Edits to a minibinder against the putative 13.5 protein

The target is the putative 13.5 protein from Studiervirinae.

Target sequence: MKKCSKCYELKELTEFYKDKTKPDGLRCSCKACQGETKKKSYRVIKDRNLRRLYGIGLNEYEEMLTKQNGVCAICGITERVEGRALAVDHCHATGAVRGLLCSACNIALGKFEDDTERLRKAITYLRGE

Starting binder sequence: QDFDFDPDSPEFDRAFERAEELFDLYRSKDLTPAEREAIFGLFRNPMEAEIFHWILWDVGPPN

In silico complex, binder last:
Amino acid sequence: MKKCSKCYELKELTEFYKDKTKPDGLRCSCKACQGETKKKSYRVIKDRNLRRLYGIGLNEYEEMLTKQNGVCAICGITERVEGRALAVDHCHATGAVRGLLCSACNIALGKFEDDTERLRKAITYLRGE
Amino acid sequence: QDFDFDPDSPEFDRAFERAEELFDLYRSKDLTPAEREAIFGLFRNPMEAEIFHWILWDVGPPN
Repeated sequence: MKKCSKCYELKELTEFYKDKTKPDGLRCSCKACQGETKKKSYRVIKDRNLRRLYGIGLNEYEEMLTKQNGVCAICGITERVEGRALAVDHCHATGAVRGLLCSACNIALGKFEDDTERLRKAITYLRGE
Repeated sequence: QDFDFDPDSPEFDRAFERAEELFDLYRSKDLTPAEREAIFGLFRNPMEAEIFHWILWDVGPPN
């Protein structure tokens, strides 16, 4: 058993990453606490990059994701299925953020140049109308 | 070995800034595929690499 330096709980030695620079060969904080610190740091990084690239923060991103029920606004796949975070889609003409899309849907809108008339014609074509 | 990612440390700030610079280069349309792949060899430490890959997860590769 080893006491975690961050949560102060006694834990099995398997709950600590190896660290050759330490007297007992183990990290001072447990794997669970290390995971929480990593999540916090990832959130900081994501917030900074959303602001730099799109002018929105992480809270705004998470609000959109919740509003979309965790899925691409067009095709309904999750980021787990996509294999990356859902992309921020924005209007090329105005820069306004519209929502979150998977890569395929985002690229498809781009190929149609966001032209709703061209998209309407594509629907008509597919239906044989 | 895993890094201790303390978001309040100067080491984190420096790694974050460099990872952003490398990621901006990675997305540049001026690179050949070989040059783009070579960027993965420019990380000075595992923290830069991990931050870079978090950004790649969020933003994705160039279109």

All structures and outcomes here are computed predictions, and none has been checked by experiment.

How does F12Y, in the binder's first helix, compare with the starting design? It is predicted to destabilize the complex, so the start remains the reference, the best design so far and the one each edit is made on. Binder Phe12 rests against target Ser41 and Ile45. The tyrosine variant cannot be placed reliably, but an added hydroxyl may suit this partly nonpolar patch poorly.

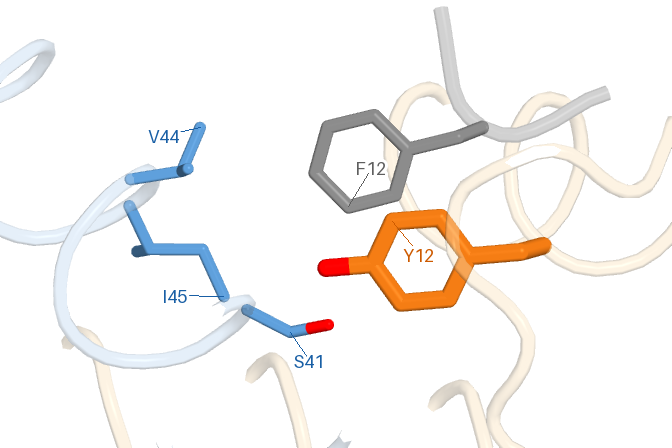
F12Y, with the old side chain in gray, the new one in orange, and target Ser41, Val44 and Ile45 in blue. Each close-up shows one of several predicted models, with close polar atoms joined by dashes; only those that persist from model to model count as bonds in the text.

What does I51S do in the binder's third helix? It is expected to hurt badly. Binder Ile51 packs against target Ile45, whereas the variant has no dependable bound position. Small, polar serine probably cannot replace that hydrophobic contact.

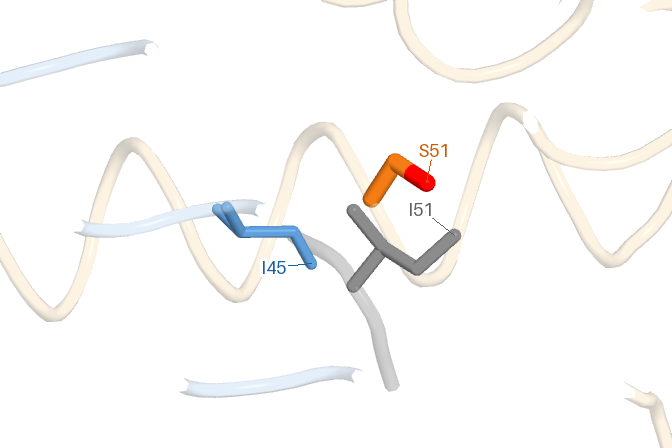
I51S beside target Ile45.

How does D58E, in the same helix, fare? The variant is inferior by the score. Binder Asp58 lies against target Tyr42 and Lys46, hydrogen bonding to the first and forming a salt bridge with the second, and it has a backbone hydrogen bond to target Arg84. The variant's placement is uncertain. Glutamate keeps the charge, so its extra length may be the problem.

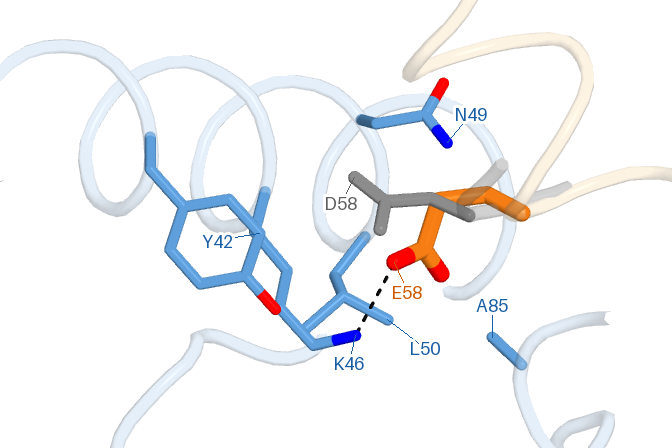
D58E among target Tyr42, Lys46, Asn49, Leu50 and Ala85.

What follows from E50M, also in the third helix? Predicted stability is about the same, and the edit is not kept. A salt bridge to target Lys38 gives way to methionine packing against target Ser41. Binder Trp54 loses contact with both, while binder Asp2 trades its backbone hydrogen bond to target Arg27 for a salt bridge. These changes may cancel out.

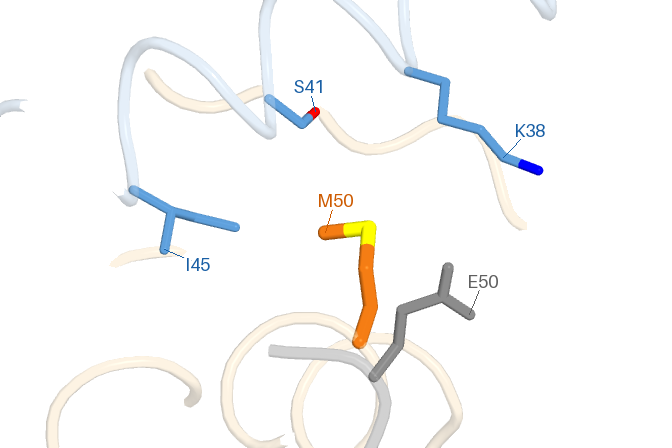
E50M with target Lys38, Ser41 and Ile45.

What is the effect of D2T, in the binder's opening loop? The variant is about level with the reference, which stays. Threonine gives up the salt bridge to target Lys38, keeps the backbone hydrogen bond to target Arg27 and leans on target Tyr17. A negative charge here appears replaceable.

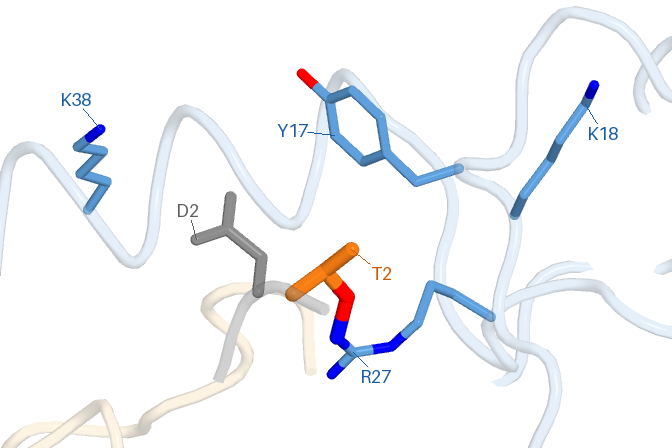
D2T near target Tyr17, Lys18, Arg27 and Lys38.

What happens with D58A, in the third helix? It is predicted to destabilize the complex greatly, leaving no trustworthy bound arrangement. Alanine can neither hydrogen bond to target Tyr42 nor pair with target Lys46 through its side chain. Together with the smaller setback from glutamate, this suggests that both the carboxylate and its reach matter.

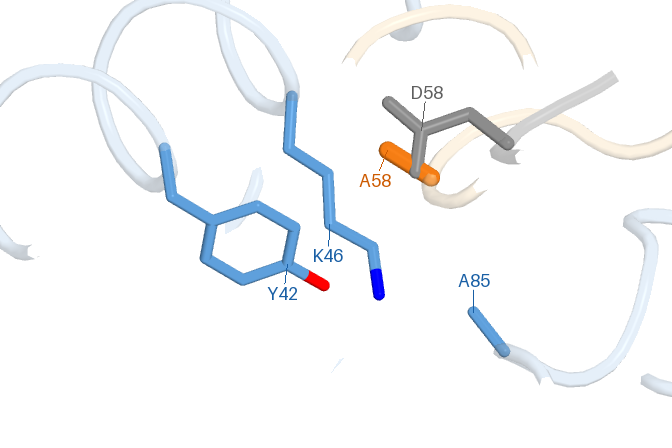
D58A with target Tyr42, Lys46 and Ala85.

How does E20G, in the first helix, compare? It is expected to make little difference and is set aside. The salt bridge to target Arg52 disappears, and glycine finds no lasting partner. Binder Asp2 also loses its backbone hydrogen bond to target Arg27, and binder Trp54 and Trp57 part from target Ser41 and Glu79, respectively. The salt bridge seems dispensable.

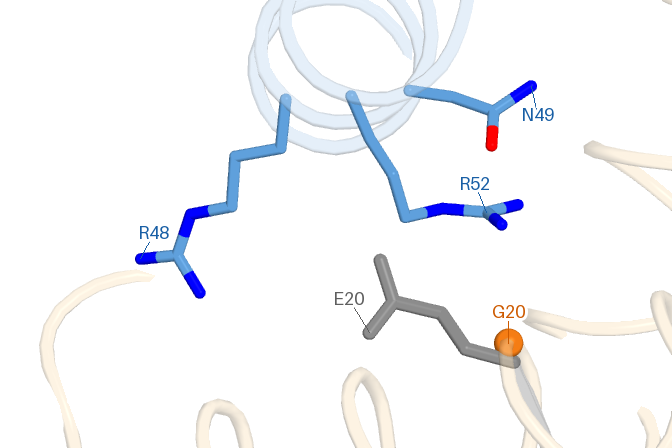
E20G near target Arg48, Asn49 and Arg52.

What does W57I do in the third helix? It is expected to hurt. Binder Trp57 spreads across target Glu79, Gly83, Arg84 and Ala85, and its backbone hydrogen bonds to that of Ala85. The variant's contacts are unresolved, but isoleucine is probably too small to cover this surface.

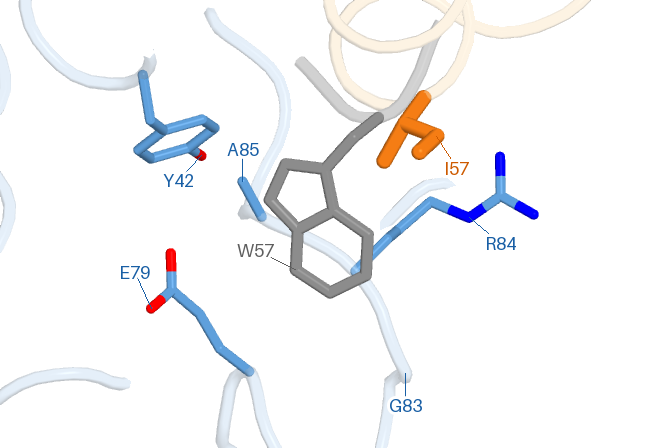
W57I among target Tyr42, Glu79, Gly83, Arg84 and Ala85.

And G60E, in the binder's closing loop? By the score, it is inferior. Binder Gly60 only grazes target Arg84, and the variant cannot be positioned with confidence, so contacts do not explain the result. The loop may need glycine's backbone freedom.

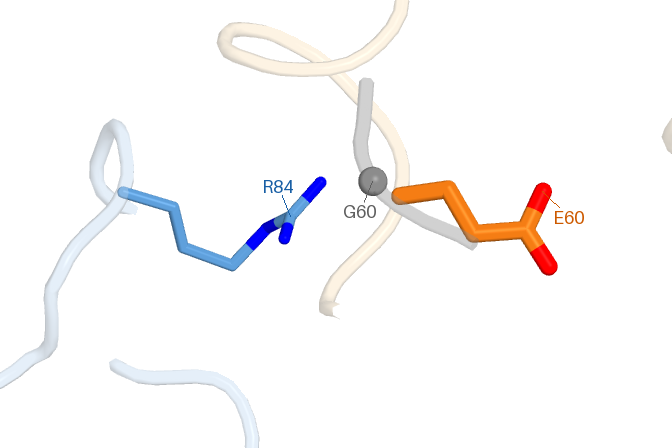
G60E beside target Arg84.

How does D4E, in the opening loop, fare? Predicted stability barely moves, so the reference stands. Binder Asp4 merely brushes target Arg27, Gln34 and Thr37. The longer glutamate forms a salt bridge with Arg27, hydrogen bonds to target Ser29 and packs against Gln34. The cost of shedding water may offset these new polar contacts.

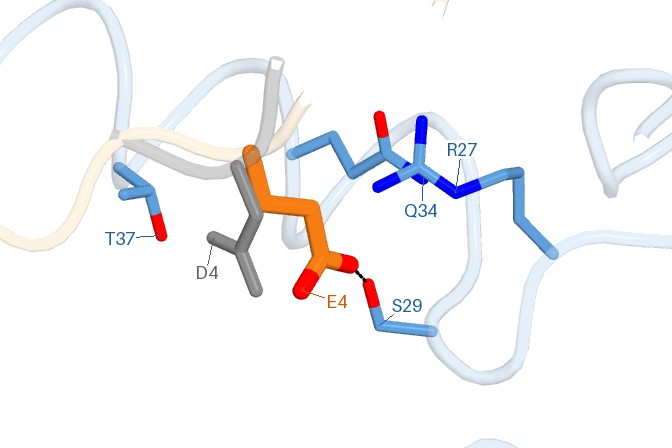
D4E with target Arg27, Ser29, Gln34 and Thr37.

What comes of F5I, next along that loop? It is roughly neutral by the score and is not adopted. Binder Phe5 has a backbone hydrogen bond to target Ser41, while isoleucine only skims target Thr37 and Ser41. Binder Glu50 also loses its salt bridge to target Lys38, and binder Asp58 its packing against target Tyr42. The contacts do not show why these losses are tolerated.

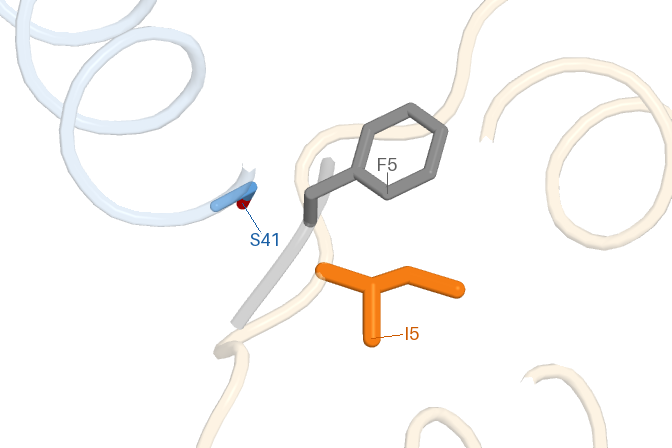
F5I beside target Ser41.

What about W57V, in the third helix? The edit is predicted to destabilize the complex, and no reliable placement emerges. Like isoleucine, valine is hydrophobic but lacks the broad ring system of the tryptophan that spans target Glu79 and Gly83 to Ala85. Both replacements also branch near the backbone, which may weaken the helix.

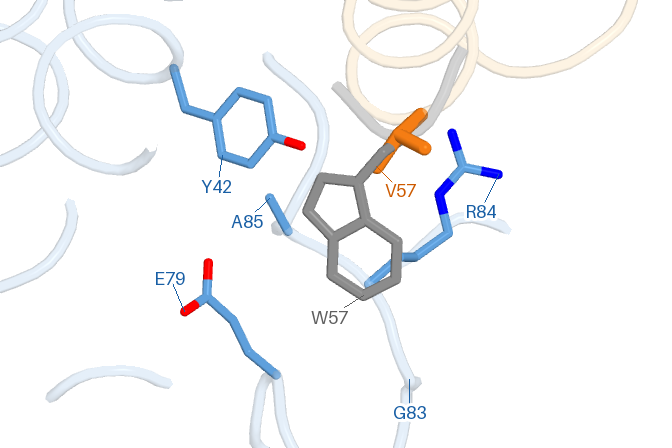
W57V among target Tyr42, Glu79, Gly83, Arg84 and Ala85.

How does D13S, in the first helix, compare? The variant is superior by the score and becomes the reference. Neither residue contacts the target consistently, and binder Glu20 loses its salt bridge to target Arg52, so contacts leave the gain unexplained. Removing a charge might ease repulsion within this acidic helix.

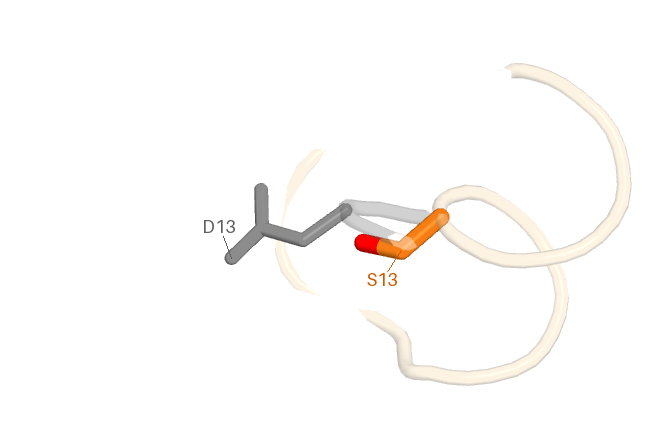
D13S, with no target residue close enough to be drawn.

What does P7L do in the opening loop? It is expected to hurt, so D13S alone carries forward. Binder Pro7 sits against target Lys40, whereas leucine meets target Ser41. Binder Phe5 loses its backbone hydrogen bond to that serine, although binder Asp4 gains a hydrogen bond to target Gln34. Proline's rigid ring may hold the loop in position.

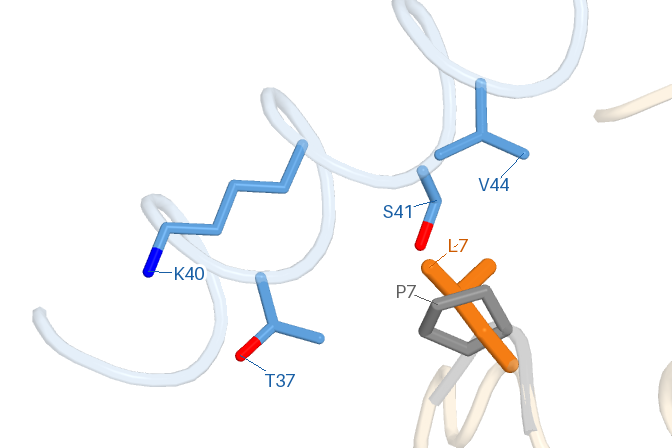
P7L near target Thr37, Lys40, Ser41 and Val44.

What is the effect of E20A, in the first helix? It is predicted to stabilize the complex, making D13S/E20A the reference. Binder Glu20 by now only brushes target Asn49, while alanine nestles against target Arg52. Binder Phe12 shifts from target Ser41 to Val44 and Arg48, binder Phe5 shifts its packing from target Lys38 to Ser41, and binder Pro7 leaves target Lys40. Alanine may offer packing and helix support that glycine lacks, though E20G was made on a different reference.

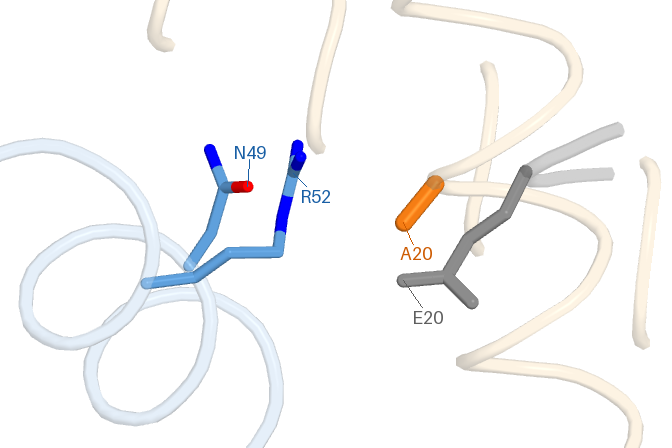
E20A with target Asn49 and Arg52.

How does L31P, in a binder loop, fare? The variant is inferior by the score and is dropped. Neither leucine nor proline holds a contact with the target, so the interface offers no explanation. Proline may restrict the loop unfavorably.

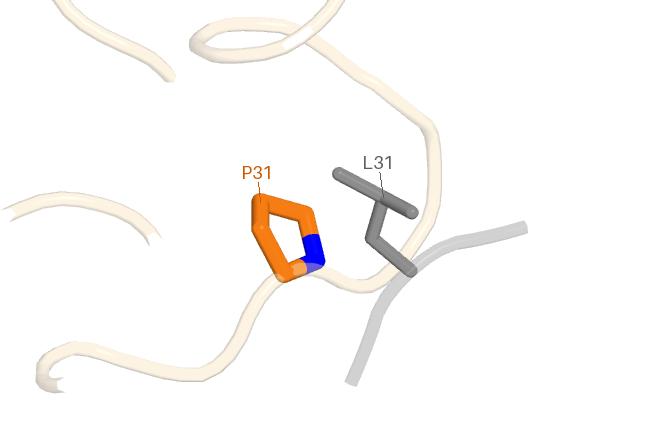
L31P, with no target residue near enough to be shown.

What happens with W54R, in the third helix? It is expected to help, and it joins the reference. Binder Trp54 packs against target Tyr42 and hydrogen bonds to it; arginine loses that bond but lies against both Tyr42 and target Ile45. Binder Phe5 gains packing with target Lys38 and Tyr42, and binder Pro7 regains target Lys40. Meanwhile, binder Phe12 and Ala20 part from target Arg48 and Arg52, respectively, and binder Asp58 loses its salt bridge to target Lys46. Arginine's flexible hydrocarbon stem may preserve packing while making room for the opening loop.

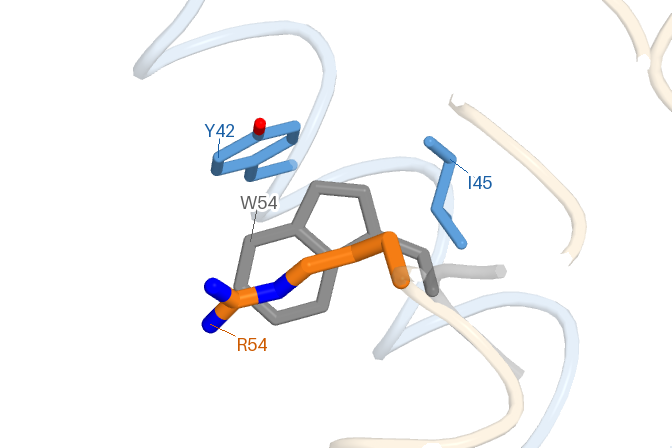
W54R beside target Tyr42 and Ile45.

The best design overall is D13S/E20A/W54R, which is far superior to the start by the score and has a confidently predicted interface.

Final binder sequence: QDFDFDPDSPEFSRAFERAAELFDLYRSKDLTPAEREAIFGLFRNPMEAEIFHRILWDVGPPN

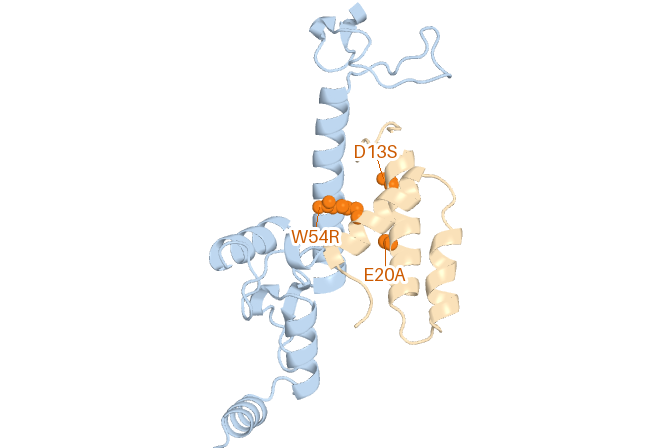
The final complex, with the target in pale blue, the binder in pale orange and the D13S/E20A/W54R side chains as orange spheres.

The predictions favor a binder that covers the target's helical surface around Ser41, Tyr42 and Ile45 with nonpolar groups: binder Phe12, Phe16, Ile51 and probably the stem of Arg54, with Pro7 alongside. They also favor a broad aromatic residue at binder position 57, against the target's Gly83 to Ala85 loop, and a short acidic one at 58, even though its salt bridge does not persist. Small, uncharged serine and alanine are preferred at binder positions 13 and 20, respectively, while 2, 4, 5 and 50 tolerate the replacements tried.

On the binder, the predictions argue against a ring hydroxyl at 12, a small polar residue at 51, smaller branched residues at 57, and lengthening or removing the acid at 58. They also disfavor loop edits likely to alter backbone freedom, such as replacing Pro7 or Gly60 or putting proline at 31.